# Changing a minibinder against a cyclophilin-like protein

The target is a cyclophilin-like domain-containing protein from Erysipelotrichaceae.

Target sequence: MKVKFSDQYGNDVTYEVKESELGYAFERMLPMTVKMTKSGTREFSFSAPKKMNCFGAELAPGGIEALCYHQPWNEIILYYGGYSEYEDLYELGKPVDGFGAVRNLRGLVTVEKIA

Starting binder sequence: SEQLKQLLADFRKEAPPALEAMKAKLAAAGKKPSEMSDDDVNELRGAFRVVANRVWDRKQSEDKGFKATSKTLSNFEVPSAQIFEKTLAALQAQ

Here is the predicted structure of the unmutated complex.
Amino acid sequence: MKVKFSDQYGNDVTYEVKESELGYAFERMLPMTVKMTKSGTREFSFSAPKKMNCFGAELAPGGIEALCYHQPWNEIILYYGGYSEYEDLYELGKPVDGFGAVRNLRGLVTVEKIA
Amino acid sequence: SEQLKQLLADFRKEAPPALEAMKAKLAAAGKKPSEMSDDDVNELRGAFRVVANRVWDRKQSEDKGFKATSKTLSNFEVPSAQIFEKTLAALQAQ
Repeated sequence: MKVKFSDQYGNDVTYEVKESELGYAFERMLPMTVKMTKSGTREFSFSAPKKMNCFGAELAPGGIEALCYHQPWNEIILYYGGYSEYEDLYELGKPVDGFGAVRNLRGLVTVEKIA
Repeated sequence: SEQLKQLLADFRKEAPPALEAMKAKLAAAGKKPSEMSDDDVNELRGAFRVVANRVWDRKQSEDKGFKATSKTLSNFEVPSAQIFEKTLAALQAQ
């Protein structure tokens, strides 16, 4: 499934979200509008509206870009810089369009499934 | 380990300003801590997350003896989340 993040300033990024139990849990919370937190030099994050069941989910393998769920903090994370695999960090998906805009997302961000 | 204890001690030392900022916001809105919305809770969690990431990034950059592995990161991330949850529970019980 495809999920678009868009701010009020023309920055858009689209992720291909895995069609897994975790991916469907994420889909069921859409659409939403969130205020993202920039942390460090490589990630944006926001709290998931509710805890997501990670049973059977795949750990994110690390890299430079991904949409992830971090279970202990209940956070959705948009990585746009280098990140490592670690426990309870699960991959929701990878960007398919607009990756260069992730670092520029700001303010209120709309998150929606694209038909 | 002693490095993990230092990381968590630093997190506990540096997180209170975020807690105090939330208390001030609630007071200005005429809200008791028990009346925090989901948005208020998520804002506090985000502020604590920023502190945790700052503490971790600083340890990585300043301590040559620190082994920044996926395991050491996990060993910090879980207890720091628990510290946040205990802090939140204590705040909302006021």

All structures here are computer models, and every effect on binding is predicted from them rather than measured.

## Helix 3 and the margins of the interface

The first variant makes the change P79L in the binder's third helix, where Pro79 has no lasting contact with the target. Computed binding goes up. Leu79 makes no lasting contact either, so the gain may be indirect: proline lacks the backbone NH that helical hydrogen bonds need, and leucine could steady the helix. This variant becomes the template, the best design so far, on which further changes are made.

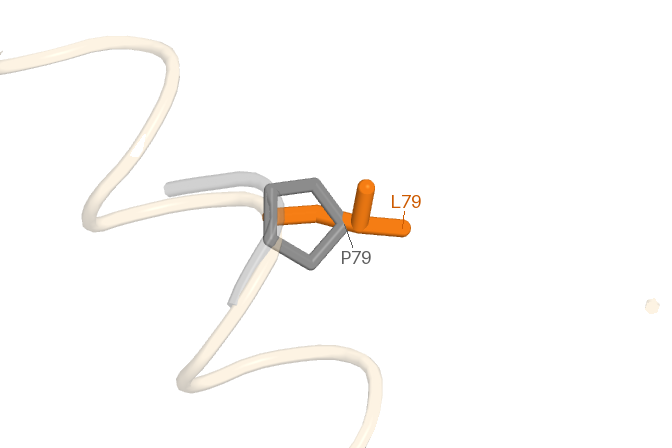
P79L, with the old side chain in gray and the new in orange; target residues, blue in close-ups, are too distant to appear here. Only one of the repeated predictions is pictured each time, with dashes for its possible hydrogen bonds; the text follows the consensus of the predictions, so the two can differ.

L73M alters the same helix where the binder's Leu73 rests against Tyr86, in a target loop. The change is expected to hurt. Met73 still meets that ring, but elsewhere the binder's Asn42 loses its hydrogen bond to target Ser47. The more flexible methionine may seat the binder a little differently. The template keeps leucine.

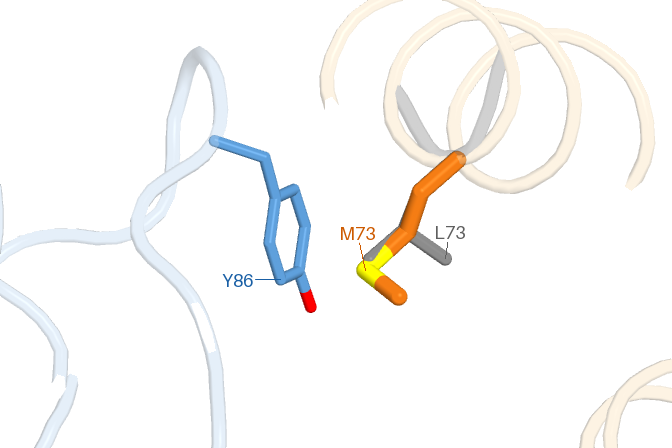
L73M beside the target's Tyr86.

In helix 1, A24E replaces an alanine that has no regular partner on the target. Computed binding stays about level. Glu24 finds no partner either, which probably explains why the added charge matters so little, and it is not adopted.

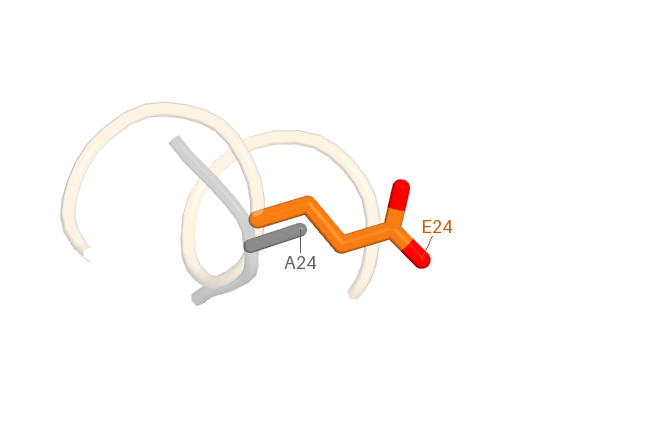
A24E, with no target residue near enough to draw.

Back in helix 3, A81F puts a large ring in place of a methyl group that lies against the target's Pro72 and Trp73. This is computed to be strongly unfavorable. The binder can no longer be placed on the target with confidence, so there are no new contacts to interpret. A likely reason is that the surfaces approach too closely here to admit phenylalanine. Ala81 stays.

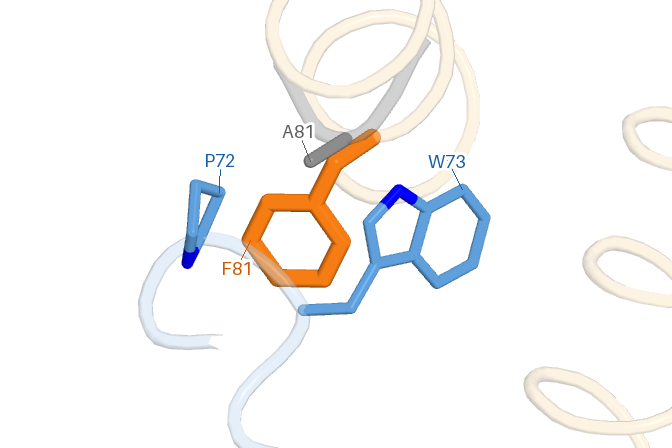
A81F with the target's Pro72 and Trp73.

## The target's strands and the Tyr86 loop

G46S gives a side chain to a helix 2 glycine that only grazes target Thr37. Computed binding goes down, even though Ser46 presses against that threonine and hydrogen-bonds to it. The contacts do not explain the loss. Crowding, or the cost of stripping water from the hydroxyl, may outweigh the new bond. Glycine is retained.

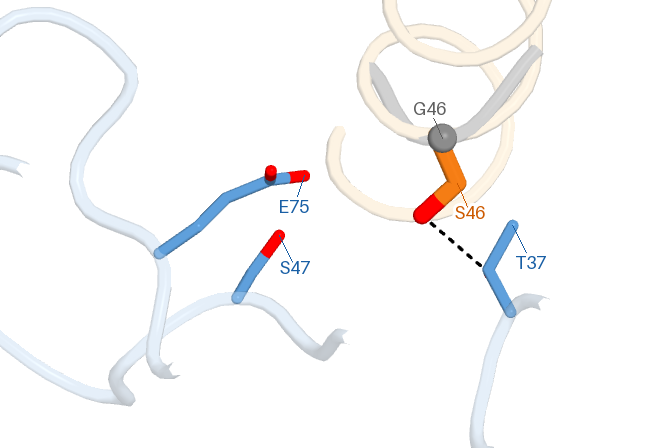
G46S with target residues Thr37, Ser47 and Glu75.

Further along helix 2, N53H replaces an asparagine that lies against target Ser39 and hydrogen-bonds to both it and target Glu43. The change is expected to hurt badly. His53 still touches the serine but makes neither bond. The salt bridges from binder Arg49 to target Glu43 and from binder Asp57 to target Arg42 also disappear, as does the contact of binder Ser70 with target Tyr86. The ring apparently cannot reproduce the amide's geometry and unsettles the surrounding polar network, so it is dropped.

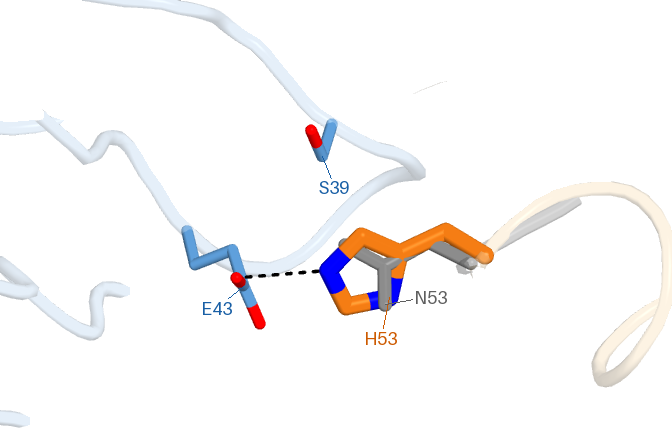
N53H near the target's Ser39 and Glu43.

L73K returns to the binder leucine that leans on target Tyr86. The change is computed to be favorable. Lys73 touches the same tyrosine, as leucine and methionine do, so contacts alone cannot separate them. Lysine does offer a positive tip beyond its hydrocarbon stem, which may suit an aromatic ring in a target loop that also carries Glu87 and Asp88. The template now includes P79L and L73K.

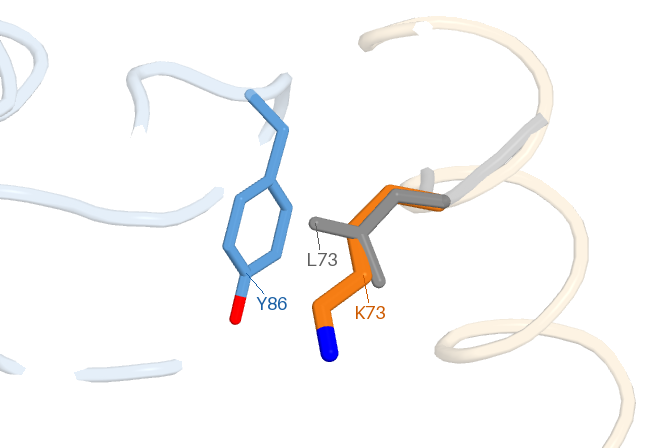
L73K beside the target's Tyr86.

N53Y tries tyrosine in place of the binder asparagine bonded to target Ser39 and Glu43. Computed binding goes down sharply. Tyr53 touches both residues and hydrogen-bonds to target Glu43 and Glu75. However, binder Asn42 loses its bond to target Ser47, binder Asp57 its salt bridge to target Arg42, and binder Glu77 its contact with target Tyr86. Making room for the ring probably shifts the binder, at a cost the local bonds cannot repay. Asn53 remains.

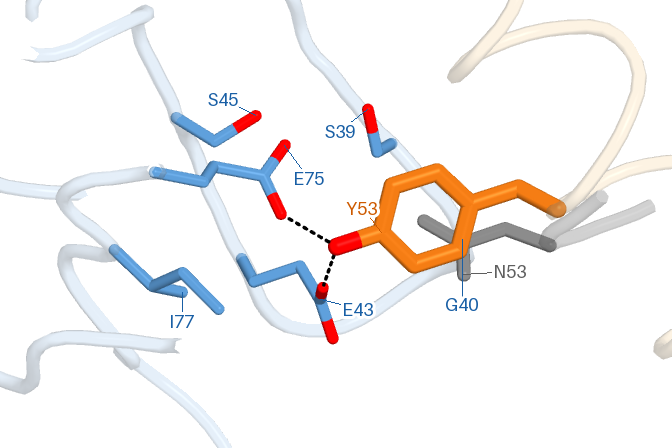
N53Y among target residues including Ser39, Glu43 and Glu75.

## Around the target's Trp73

E77S shortens a helix 3 glutamate that touches target His70 and Tyr86 and hydrogen-bonds to target Trp73 through both side chain and backbone. The change is computed to be roughly neutral. Ser77 keeps the backbone bond and meets target Pro72. Nearby, binder Ser70 gains a hydrogen bond to the backbone of target Glu87, and binder Ser74 gains one to target Asp88, while binder Asn53 fits less closely against target Ser39. Gains and losses seem to cancel, and the template is unchanged.

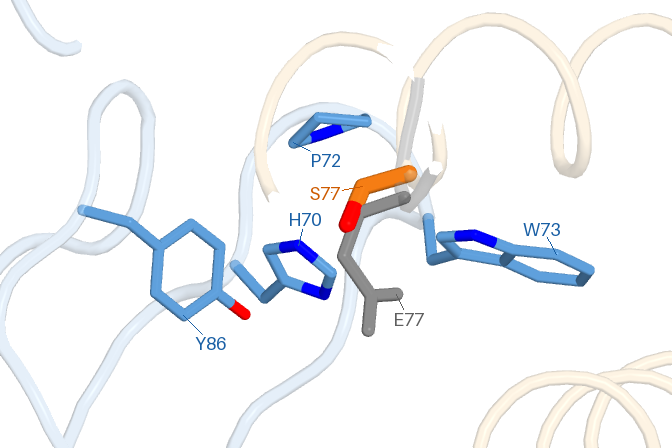
E77S with the target's His70, Pro72, Trp73 and Tyr86.

In helix 2, R45L replaces an arginine that hydrogen-bonds to target Ser47 and lies along target Trp73. It is expected to hurt a great deal. Leu45 preserves the tryptophan contact but cannot bond to the serine, and binder Ser80 loses its hydrogen bond to target Trp73. A new bond from binder Asn53 to the backbone of target Ser39 does not compensate. The site appears to need arginine's polar head as well as its greasy stem, and Arg45 is kept.

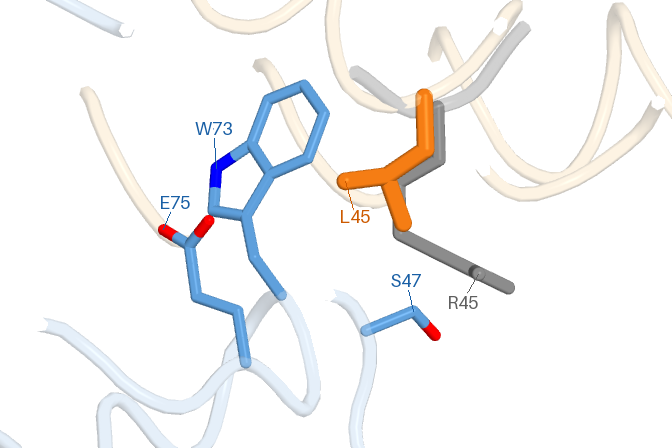
R45L with the target's Ser47, Trp73 and Glu75.

S80V removes the hydroxyl of binder Ser80, which hydrogen-bonds to target Trp73. Computed binding goes far down, and the change is discarded. Val80 touches the tryptophan, but binder Phe11 and Phe48 lose contact with it, and the salt bridge from binder Arg49 to target Glu75 breaks. Either the missing bond or valine's branched bulk could be responsible.

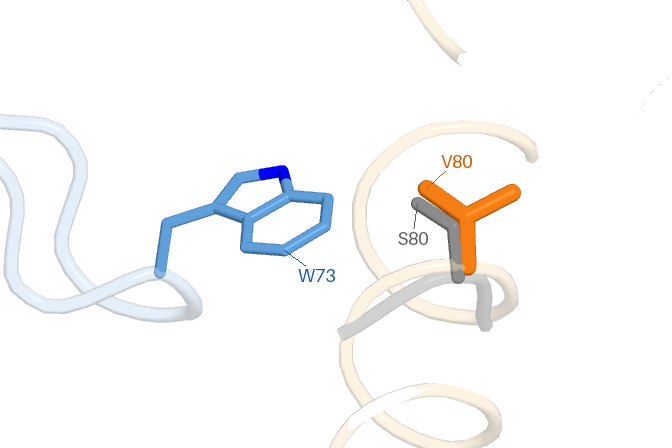
S80V next to the target's Trp73.

S80A removes the same bond to target Trp73 using a smaller side chain. It is expected neither to help nor to hurt appreciably. Ala80 sits against the ring, binder Arg45 gains contact with target Glu75, and binder Val50 with target Ser39. Meanwhile binder Phe11 parts from target Trp73, and binder Glu77 from target Tyr86. Taken together, the variants at this position suggest that the hydrogen bond is dispensable and that valine's problem is its size or shape. The template keeps serine.

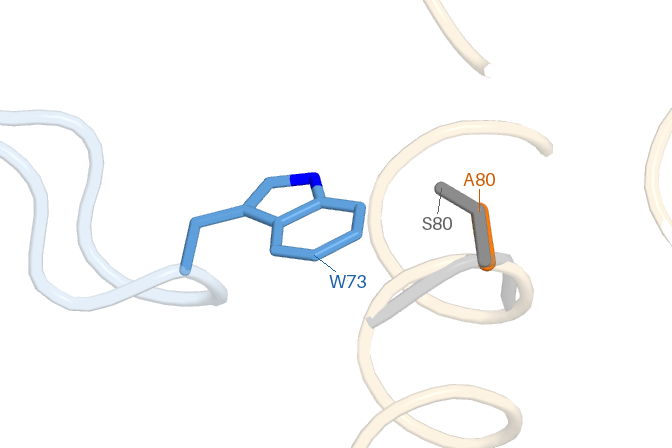
S80A next to the target's Trp73.

E77D keeps the charge but shortens the reach of the binder glutamate that contacts target His70, Trp73 and Tyr86. This is computed to be unfavorable. Asp77 hydrogen-bonds to target His70, touches it and target Pro72, and keeps only the backbone bond to the tryptophan. The binder's Ser70, Ser74 and Asn53 respond as they do in E77S, but its Ala81 also loses contact with target Pro72. Since serine is tolerated, shortness alone is an unlikely cause; a negative charge held close to the helix may be poorly placed. Aspartate is not adopted.

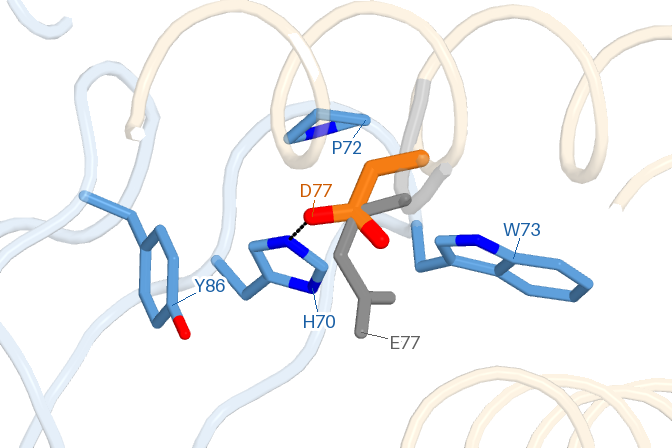
E77D with the target's His70, Pro72, Trp73 and Tyr86.

E77H offers those same target neighbors, His70, Trp73 and Tyr86, a ring in place of the glutamate. Computed binding goes up. His77 nestles against target His70, Pro72 and Trp73 and hydrogen-bonds to the tryptophan. Binder Arg45, Arg49 and Val50 gain contacts with target Glu75, Ile77 and Ser39, respectively. In exchange, binder Arg49 gives up its salt bridge to target Glu75, binder Asn53 its close fit to target Ser39, and binder Ser80 its bond to target Trp73. A flat, mostly neutral ring that can still hydrogen-bond plausibly suits this cluster of rings better than an acid or a small serine. E77H joins P79L and L73K in the template.

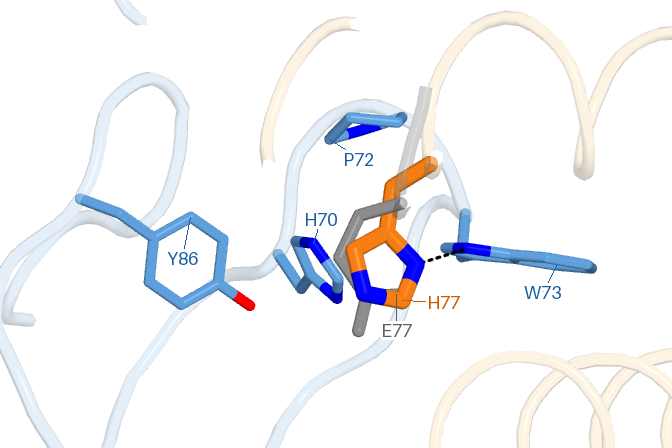
E77H with the target's His70, Pro72, Trp73 and Tyr86.

## Across the binder's contact face

R49N shortens a helix 2 arginine that now forms a salt bridge with target Glu43, hydrogen-bonds to target His70 and lies across target Trp73, Glu75 and Ile77. The change is computed to be highly unfavorable. Asn49 reaches only the tryptophan, while binder Asn42 loses its bond to target Ser47 and binder Arg45 its contact with target Glu75. Spanning this acidic patch probably takes arginine's length and charge, so Arg49 stays.

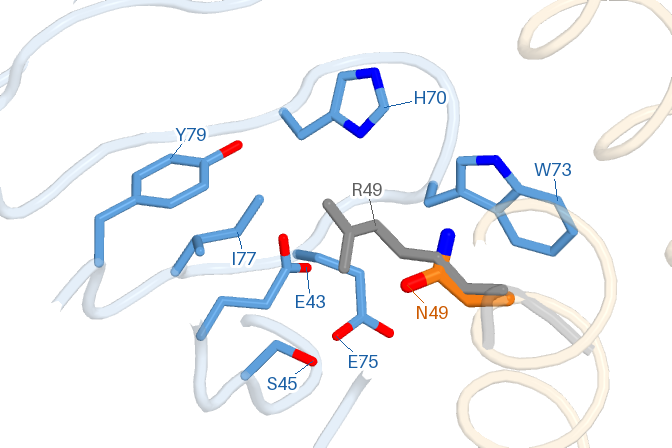
R49N among target residues including Glu43, His70, Trp73, Glu75 and Ile77.

K71R exchanges one positive side chain for another in helix 3, where the lysine just brushes target Glu87. Computed binding hardly moves. Arg71 likewise only skims the glutamate, so the position seems too peripheral for this swap to matter. Lysine is retained.

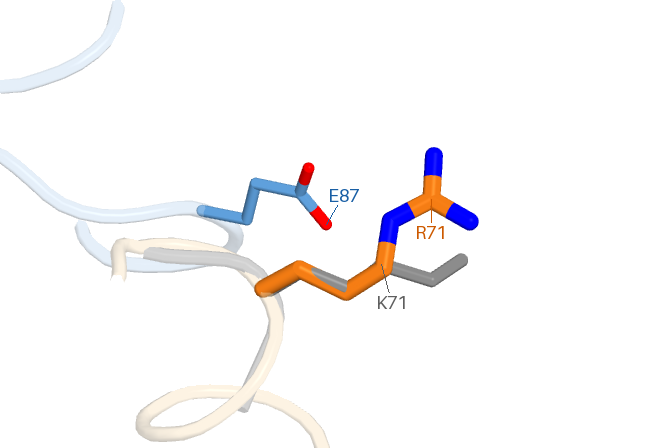
K71R near the target's Glu87.

F11Y adds a hydroxyl to a helix 1 phenylalanine that rests on target Trp73. The expected effect is about neutral. Tyr11 is left with only a glancing contact, which suggests that this part of the tryptophan's surroundings contributes little. The template keeps Phe11.

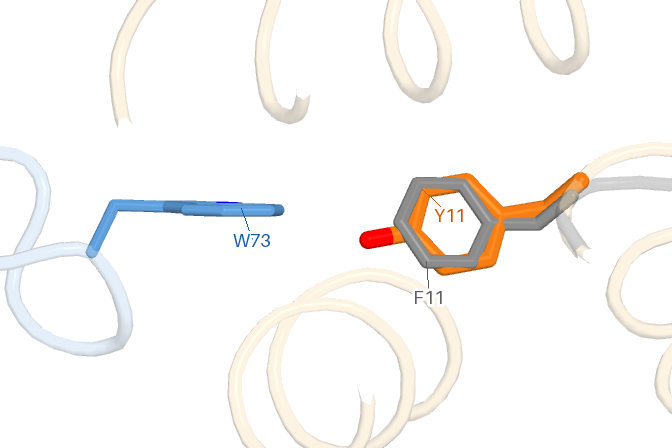
F11Y near the target's Trp73.

N53Y comes up again, now with His77 in the template and binder Asn53 still hydrogen-bonded to target Ser39 and Glu43. Once more it is expected to hurt severely. Tyr53 touches target Ser39 and His70 and bonds to the histidine, while binder Arg49 gains bonds to target Ser39 and Ser45 and a salt bridge to target Glu75. Yet binder Asn42 and Arg45 both lose their bonds to target Ser47, and the latter also leaves target Glu75. The details differ, but a bulky residue here again seems to dislodge other parts of helix 2. The change is not kept.

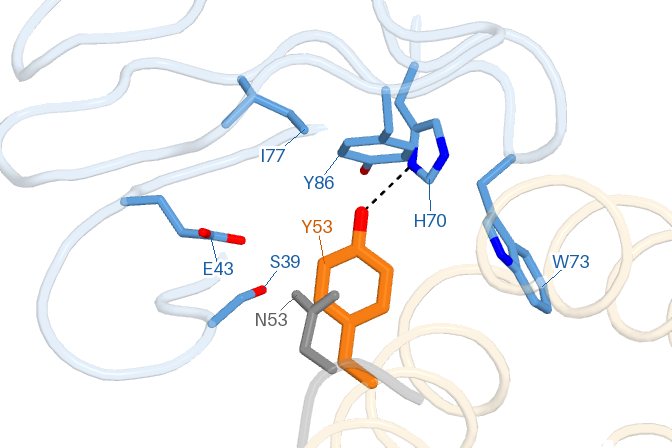
N53Y among target residues including Ser39, Glu43 and His70.

## The interface as a whole

The best design carries P79L, L73K and E77H, and its computed binding is far above that of the start, with a confidently predicted interface.

Final binder sequence: SEQLKQLLADFRKEAPPALEAMKAKLAAAGKKPSEMSDDDVNELRGAFRVVANRVWDRKQSEDKGFKATSKTKSNFHVLSAQIFEKTLAALQAQ

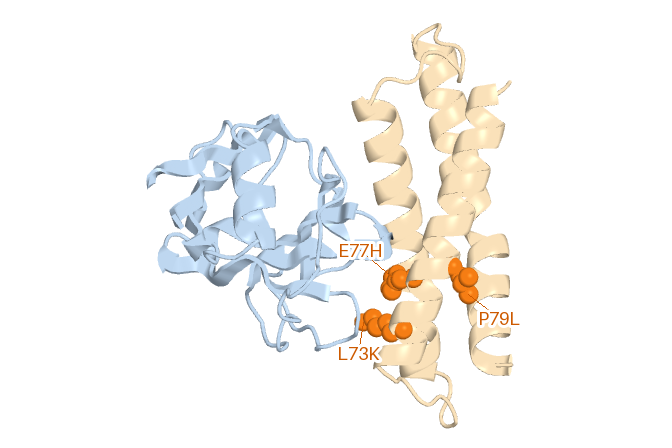
The final complex, with the target in pale blue, the binder in pale orange and the side chains changed by L73K, E77H and P79L as orange spheres.

The predictions favor a binder that surrounds the target's Trp73 and neighboring Pro72. Binder Phe11, Phe48, Val78 and Phe84 supply nonpolar surface, though of these only Phe11 is varied, and it tolerates tyrosine. Histidine is the best residue tried at binder position 77, where aspartate is disfavored. Positions 80 and 81 do best when small: serine or alanine rather than valine at 80, and alanine rather than phenylalanine at 81.

Along the target's strands, the predictions favor a closely fitted polar face on helix 2. That means arginines at 45 and 49, reaching target Ser47 and Glu43, glycine rather than serine at 46, and a compact asparagine at 53. Shorter, uncharged replacements for the arginines, or a ring at 53, carry large predicted penalties even when new hydrogen bonds appear.

Beside the target's Tyr86 loop, the predictions prefer lysine to leucine or methionine at binder position 73. They also prefer leucine to proline at binder position 79, which makes no lasting contact but may support the helix that presents so much of the interface.